# Reading an antibody interface on alanine racemase

The surface covered by our binder is a patch of short strands and loops on alanine racemase from Hyphomicrobiales, mixing hydrophobic side chains with charged ones. The binder is an antibody Fv, so residues labelled heavy or light belong to it, numbered sequentially along each chain. All structures and binding effects here come from computation, not measurement.

Target: MEQVVSLEVAVVQTRTLPARTKVGYSGVHVTEGVTRLATIAAGYADGLPRALSGRGAVYYRGIRLPIVGRVSMDSITIDVSALPEDALSLGNLVEVIGPHQSLEDIARDAGTISYEILTGLGHRYYRHYR

Starting design: VH: QVQLQQSGAELVKPGASVKLSCKASGYDITSASLYWVKQRPGQGLEWIGEIDPFVDYTNFNEKFKSKATLTVDKSSSTAYMQLSSLTSEDSAVYYCTRQSTKTYWGQGTLVTVSA VL: DIQMTQSPASLSVSVGETVTITCRASENILNILAWYQQKQGKSPQLLVYAASKLADGVPSRFSGSGSGTQYSLKINSLQSEDFGSYYCQHNFRDKLTFGGGTKLEIK

Predicted structure:
Amino acid sequence: MEQVVSLEVAVVQTRTLPARTKVGYSGVHVTEGVTRLATIAAGYADGLPRALSGRGAVYYRGIRLPIVGRVSMDSITIDVSALPEDALSLGNLVEVIGPHQSLEDIARDAGTISYEILTGLGHRYYRHYR
Amino acid sequence: QVQLQQSGAELVKPGASVKLSCKASGYDITSASLYWVKQRPGQGLEWIGEIDPFVDYTNFNEKFKSKATLTVDKSSSTAYMQLSSLTSEDSAVYYCTRQSTKTYWGQGTLVTVSA
Amino acid sequence: DIQMTQSPASLSVSVGETVTITCRASENILNILAWYQQKQGKSPQLLVYAASKLADGVPSRFSGSGSGTQYSLKINSLQSEDFGSYYCQHNFRDKLTFGGGTKLEIK
């Protein structure tokens, strides 16, 4: 049997922003055009590295949604423009670790190793056997 | 204008199956999930399942996983729910609903299971 | 699964009175909670979303509040058209869940 790690996080806000709007705690990301965004309920206090800011992504039902701006203490902003306008509702789960994004993928985006990500998460992930 | 038009009332026998339809108009059916909800006479609302036609994803209330099958025909903009092995417990009004930034409900389909 | 407990199950009140209906979730649902009104023989209609935001066209006598695990719908100065059934709902973690309902009847 092989152990598989998964982590899913809830969408808690969606919004549409006009062009040239600063995004994130420090305004690291500036929108180029009209951008649809979502906020998910996880951040660096939950063990997700701040280095994912502007580099990492999450997945919604197989569709890649990039992280924009800085990873905050308890929230992350994602660009959901790849989804249909009304596809995402509050309470929907996005995949941080799962079939479309491995622990190794997250570690690469954060500039570290998989063990460091796993220990940072503690007990927040699910383990599956195949 | 967005509308969800459901099929007409059904009178069916125990053990049979029924297929209910929900036709979406005024929006692209792939732009949002559709949910199916059961309401027995004089009772509350109970979620059956969800279908996301953009990625062909389904998600069910555990209670209904073996009872209900959800599909979408994108070309006709119509969602379907098939209910199998009908019993009197399945007699209810069934709604389809689009629940995103704006919420729309179909008018409901009455299913009566009677010998 | 996140359980929803809605109370009271029914209420008999007069026009002009103020009513409060509550929902308790078995765990924090991060204000991802809606309130619906259903008139007899009709589809449910959205009143409140995100715990406290009024849907378009809903009179200001309706208000939602709460956070964490406890949420309320308040109806100030009840009107005759407000009688019917009320349901709370969440979609937290992709599981659409309704409270048991509150039947609001004229006294």

Each variant is built on the working design, the best so far, and compared with it. Swaps carry forward only when the variant is kept.

## 1. Heavy V55A + light L30Y

Heavy V55 rests against target R61 and I63, while light L30 only grazes target V12 and A41. Introduced together, the swaps improve predicted affinity, and both are kept.

Alanine retains only the R61 contact, tyrosine settles against V12, and light I32 leaves target G91. The larger ring may cover V12 better, though either swap could be responsible.

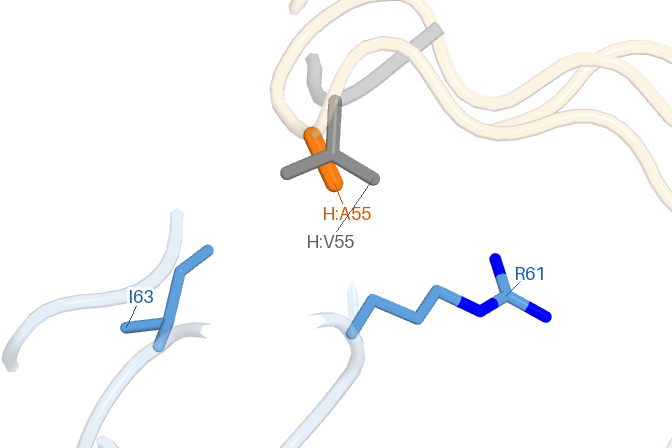
Heavy V55A beside target R61 and I63, with the old side chain gray, the new one orange and target residues blue. Here and below, any dashes link polar atoms that lie close in one sampled model; a bond that most other predictions lack is treated as absent in the text.

## 2. Heavy T30I + heavy Y57H

Heavy T30 brushes target P84, and heavy Y57 lies against target R61. With these swaps in place, the binder is predicted to bind worse.

Isoleucine still scarcely reaches P84. Histidine keeps the R61 contact and adds a hydrogen bond, and light Y30 gains target A41. These contacts do not explain the decline.

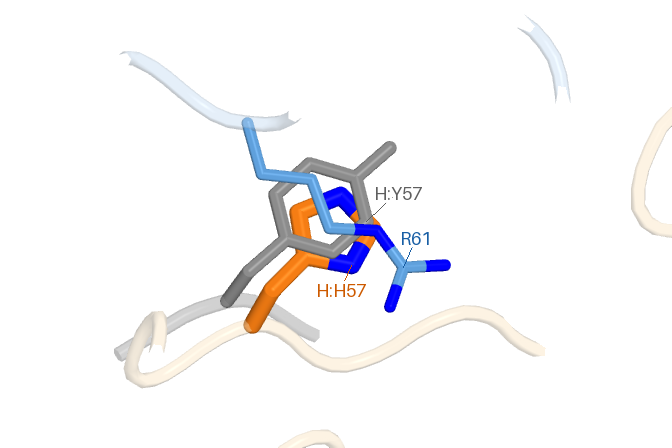
Heavy Y57H beside target R61.

## 3. Heavy S31Y + heavy S100T + light I32V

Heavy S31 makes a backbone hydrogen bond with target A87, heavy S100 touches target D86, and light I32 meets target L90. Predicted engagement of the target wanes sharply.

No reliable pose emerges, so there are no new contacts to read. Tyrosine may crowd the loop, or valine may fall short of L90.

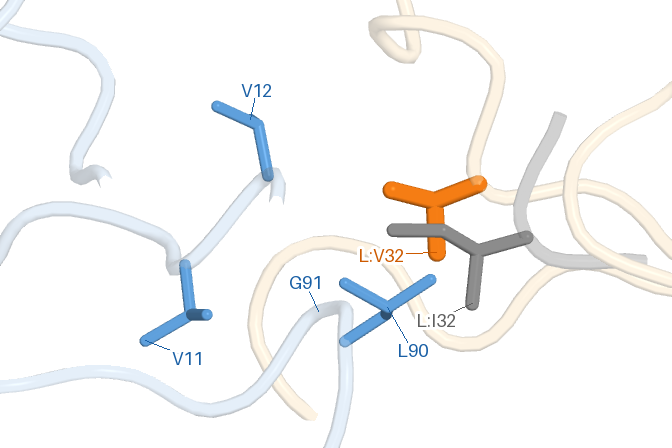
Light I32V near target V12, L90 and G91.

## 4. Heavy D52E + heavy Y57M + heavy R98N

Heavy D52 forms a salt bridge with target R61, which heavy Y57 also touches, and heavy R98 pairs with target D86. The swaps appear to impair modelled binding severely.

The binder cannot be placed with confidence. Asparagine has no charge to offer D86, a plausible cost, but the neighbours of R61 change too.

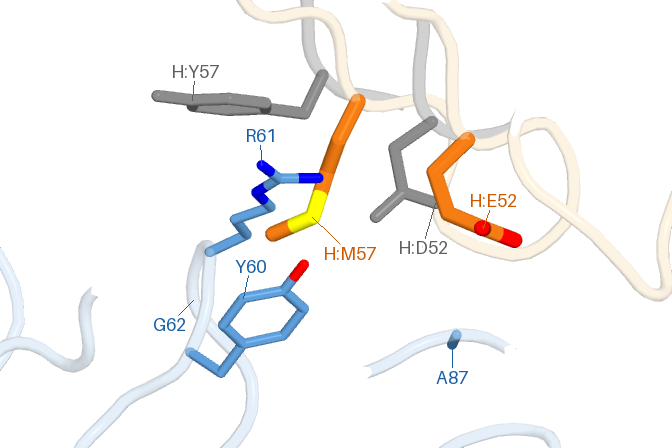
Heavy D52E + heavy Y57M laid onto the earlier pose, near target Y60 and R61.

## 5. Heavy F54M + heavy A55P + light Y30N

Heavy F54 lies against target I63 and P84, heavy A55 against target R61, and light Y30 against target V12. In brief, the prediction is much worse.

The pose becomes uncertain. Removing rings from both chains probably sacrifices hydrophobic packing, and proline may distort the heavy loop.

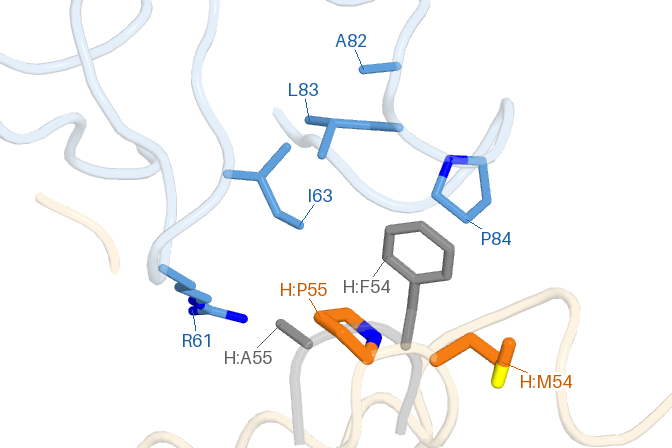
Heavy F54M + heavy A55P laid onto the earlier pose, near target R61, I63 and P84.

## 6. Heavy D52E + heavy F54L

Heavy D52 pairs with target R61, and heavy F54 covers target I63 and P84. These swaps greatly compromise predicted affinity.

No dependable complex is found, although both swaps look conservative. Glutamate holds its charge farther out and leucine lacks a flat face, so shape may matter at either site.

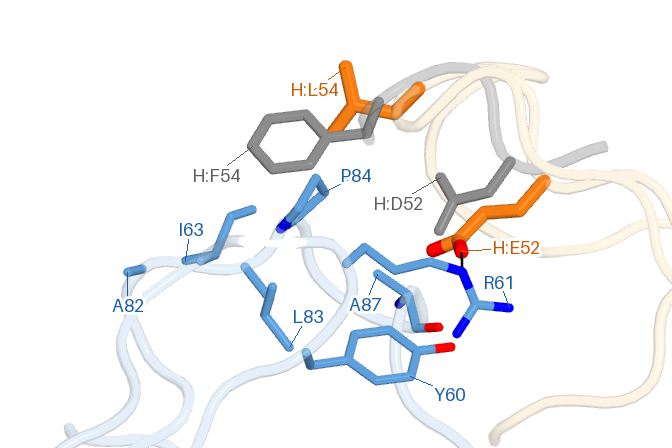
Heavy F54L + heavy D52E near target R61, I63 and P84.

## 7. Heavy F54V + light Y30T

Heavy F54 contacts target I63 and P84, and light Y30 contacts target V12. With both replaced, the binder is expected to bind far worse.

Its placement is unresolved. Short, branched side chains probably cannot reach the surfaces that the rings cover.

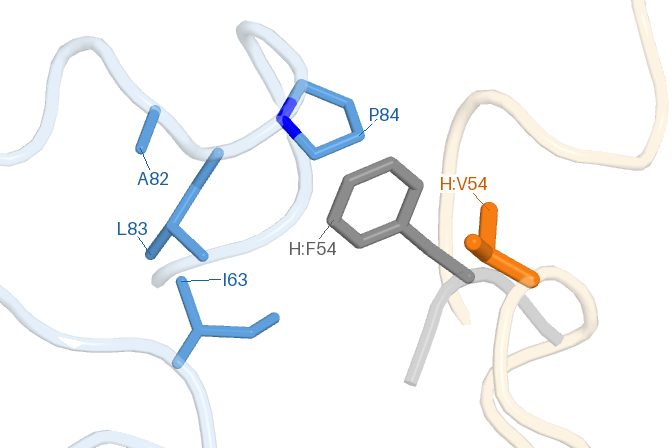
Heavy F54V laid onto the earlier pose, near target I63, L83 and P84.

## 8. Heavy A32S + heavy S100T + light K95R

Heavy A32 and S100 both touch target D86, while light K95 has no steady partner. Predicted engagement intensifies, and this becomes the working design.

Serine and threonine stay against D86, and arginine finds no lasting contact. Heavy T101 loses its hydrogen bond to D86, and light F92 loses contact with target G91, so the gain has no evident structural explanation. We do learn that S100T is tolerable, which shifts suspicion in variant 3 to its companions.

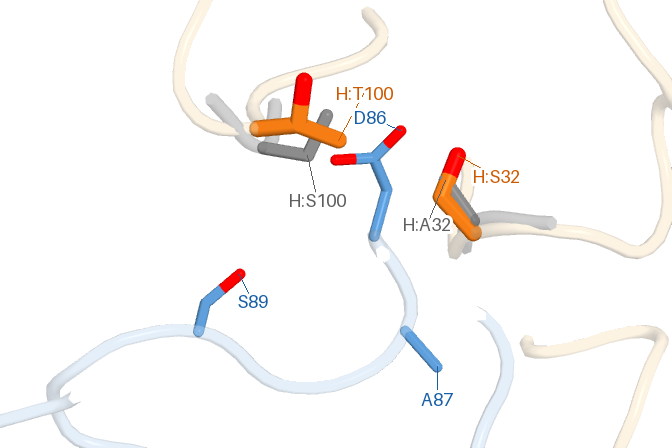
Heavy A32S + heavy S100T near target D86, A87 and S89.

## 9. Heavy S31N + heavy S32H + heavy F54V

Heavy S31 bonds to the backbone of target A87, heavy S32 touches target D86, and heavy F54 meets target I63 and P84. The combination appears to weaken predicted binding drastically.

There is no trustworthy pose. Valine again replaces the ring, and larger residues at heavy 31 and 32 may also crowd the target loop.

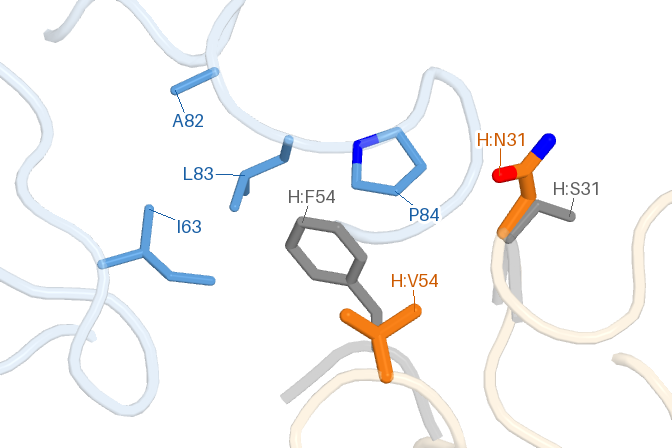
Heavy F54V + heavy S31N laid onto the earlier pose, near target I63 and P84.

## 10. Heavy Y57F + heavy T100V + light D94F

Heavy Y57 touches target R61, and heavy T100 touches target D86. Light D94 forms a salt bridge with R61 and hydrogen bonds with target G91, N92 and L93. Summed up, the computed result is far worse.

Heavy F57 and V100 keep their partners, and light F94 lies against target Y60, R61, N92 and L93. Hydrogen bonds appear elsewhere, from heavy S31, D52 and Q99 to target D86, Y60 and S89 respectively. They apparently cannot replace the polar network of D94, the likeliest loss, though both heavy swaps also remove a hydroxyl.

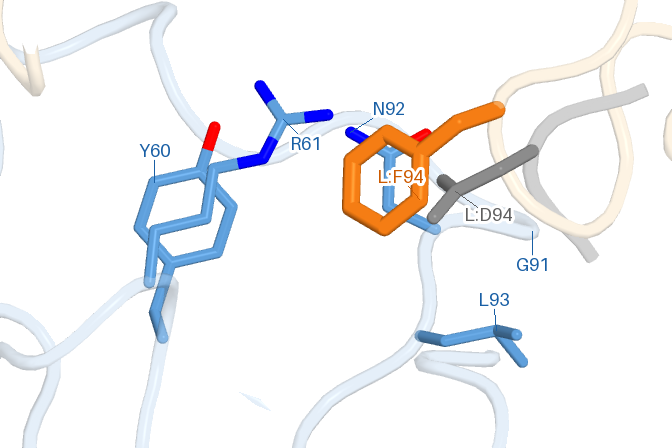
Light D94F among target Y60, R61, G91, N92 and L93.

## 11. Heavy S31Y + heavy T101D

Heavy S31 bonds through its backbone to target A87, and heavy T101 just grazes target D86. Introduced into the binder, the pair cuts predicted affinity steeply.

No convincing pose remains. Tyrosine may be too bulky, as suspected in variant 3, or aspartate may repel D86. This variant cannot separate the two.

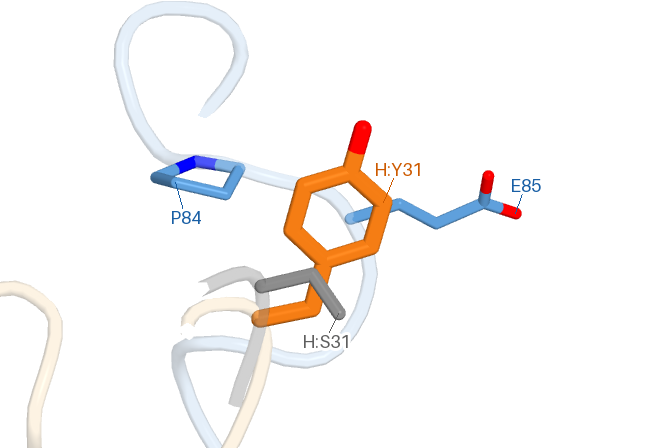
Heavy S31Y near target P84 and E85.

## 12. Heavy S32R + heavy F54Y + heavy Y57W

Heavy S32 sits against target D86, heavy F54 against target I63 and P84, and heavy Y57 against target R61. With these swaps, binding is predicted to be much poorer.

The complex is poorly defined. Arginine could pair with D86 in principle, but all three residues grow, and there may be too little room.

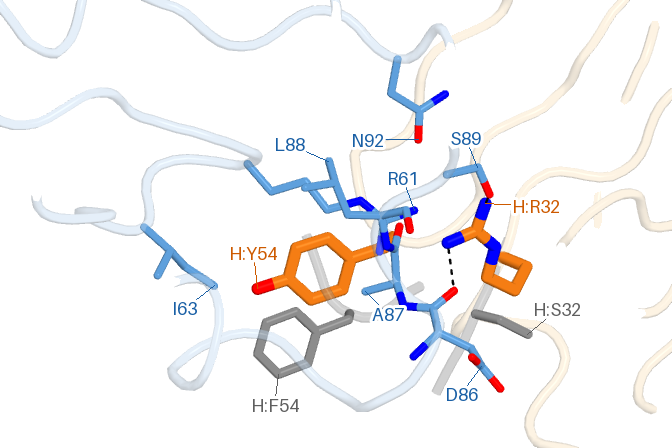
Heavy S32R + heavy F54Y near target R61, I63 and D86.

## 13. Heavy F54W + heavy Y57W + heavy T100Y

Heavy F54 covers target I63 and P84, heavy Y57 flanks target R61, and heavy T100 meets target D86. Modelled engagement wanes.

Both tryptophans keep the old partners, but heavy Y100 touches target S89 instead of D86, and light D94 loses its salt bridge with R61. Added bulk may disturb that pairing. Because the pose survives with Y57W, the other swaps in variant 12 look more suspect.

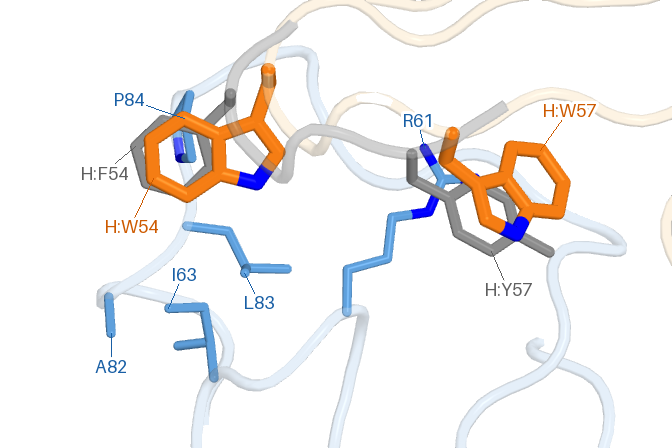
Heavy F54W + heavy Y57W near target R61, I63 and P84.

## 14. Heavy F54A + heavy T100S

Heavy F54 rests on target I63 and P84, and heavy T100 on target D86. The pair appears to damage computed binding heavily.

No pose is credible. Serine at heavy 100 served in earlier working designs, so the gap left by the ring is the likelier cause.

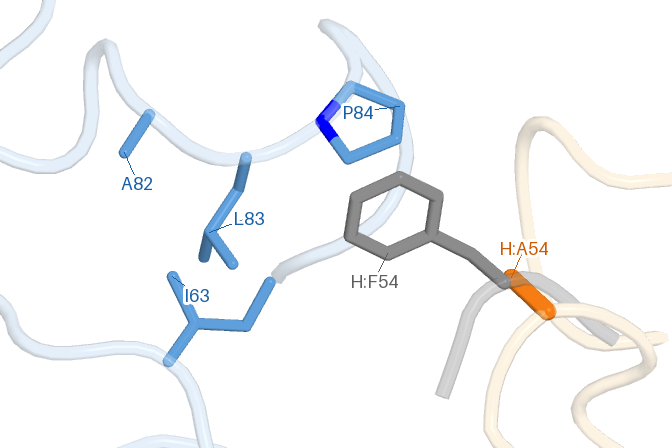
Heavy F54A near target I63, L83 and P84.

## 15. Heavy F54V + heavy Y57Q + light I32E

Heavy F54 touches target I63 and P84, heavy Y57 touches target R61, and light I32 touches target L90. The short verdict on predicted binding is far worse.

The binder has no settled position. Besides removing both rings, this variant puts a charge beside a leucine, which is probably costly.

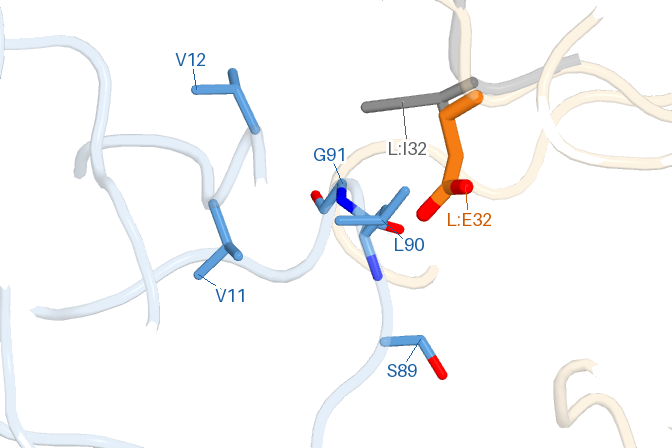
Light I32E laid onto the earlier pose, near target V12, L90 and G91.

## 16. Heavy T100N + light Y30F + light F92Q

Heavy T100 contacts target D86, light Y30 contacts target V12, and light F92 contacts target A10. Together the swaps leave predicted affinity badly compromised.

The pose is again doubtful. Polar glutamine may suit A10 poorly, although the other swaps could contribute.

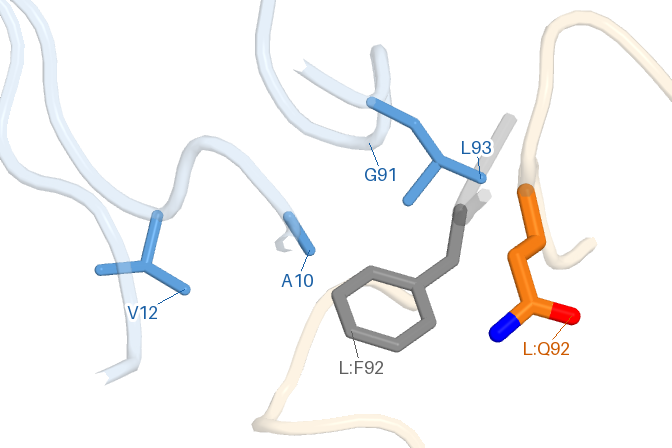
Light F92Q near target A10, V12, G91 and L93.

## 17. Heavy S31G + heavy D52L + heavy T101D

Heavy S31 bonds to the backbone of target A87, heavy D52 pairs with target R61, and heavy T101 brushes target D86. With these in place, the binder is predicted to bind better, and all three are kept.

Glycine preserves the backbone bond, which needs no side chain. Leucine gives up the salt bridge and nestles against target Y60 and A87, while light F92 regains target G91. Hydrophobic packing may outweigh the lost pairing, though no swap is isolated. Heavy D101 sits near the like charge of D86, apparently tolerably, which points toward S31Y as the problem in variant 11.

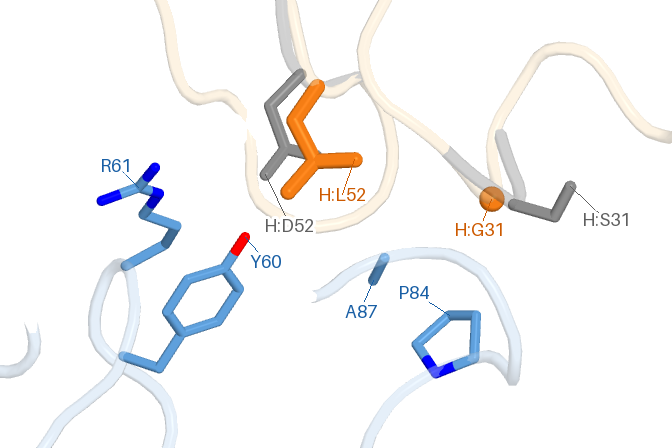
Heavy D52L + heavy S31G near target Y60, R61, P84 and A87.

## What this target asks of a binder

Variant 17 is the best design overall, with a confidently modelled interface and predicted binding far better than the start. It carries heavy S31G + A32S + D52L + V55A + S100T + T101D and light L30Y + K95R.

Final design: VH: QVQLQQSGAELVKPGASVKLSCKASGYDITGSSLYWVKQRPGQGLEWIGEILPFADYTNFNEKFKSKATLTVDKSSSTAYMQLSSLTSEDSAVYYCTRQTDKTYWGQGTLVTVSA VL: DIQMTQSPASLSVSVGETVTITCRASENIYNILAWYQQKQGKSPQLLVYAASKLADGVPSRFSGSGSGTQYSLKINSLQSEDFGSYYCQHNFRDRLTFGGGTKLEIK

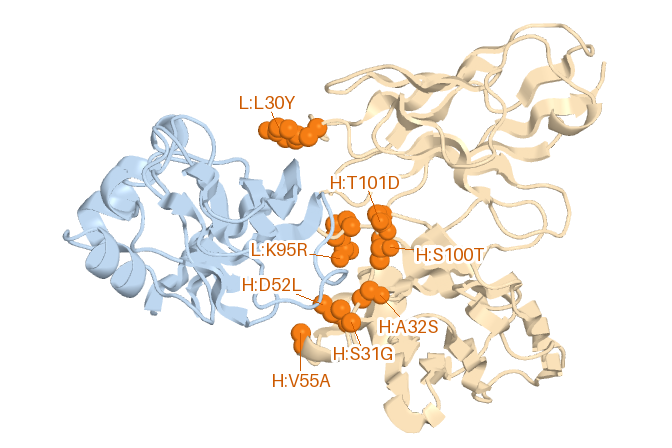
The final complex, with the target pale blue, the binder pale orange and side chains that differ from the start as orange spheres.

Since swaps always come in groups, these preferences are inferences. The predictions favor phenylalanine at heavy 54, over target I63, L83, P84 and A87. Every variant replacing it fares worse, and only the one with tryptophan keeps a pose. They also favor leucine at heavy 52, against target Y60 and A87, and hydrophobic cover from light Y30, I32 and F92 over target V12, L90 and A10 respectively.

For the target's charges, they favor light D94 paired with R61, with heavy Y57 and A55 alongside, and heavy R98 paired with D86. Small residues suit heavy 31, 32 and 100, close to target D86 and A87. Backbone hydrogen bonds join heavy 31 to target A87 and light R93 to target G91.

The predictions argue against bulk beside D86 and A87, a smaller side chain at heavy 54, glutamate at heavy 52, polar replacements at light 30, 32 and 92, and trading the polar network of light D94 for packing alone.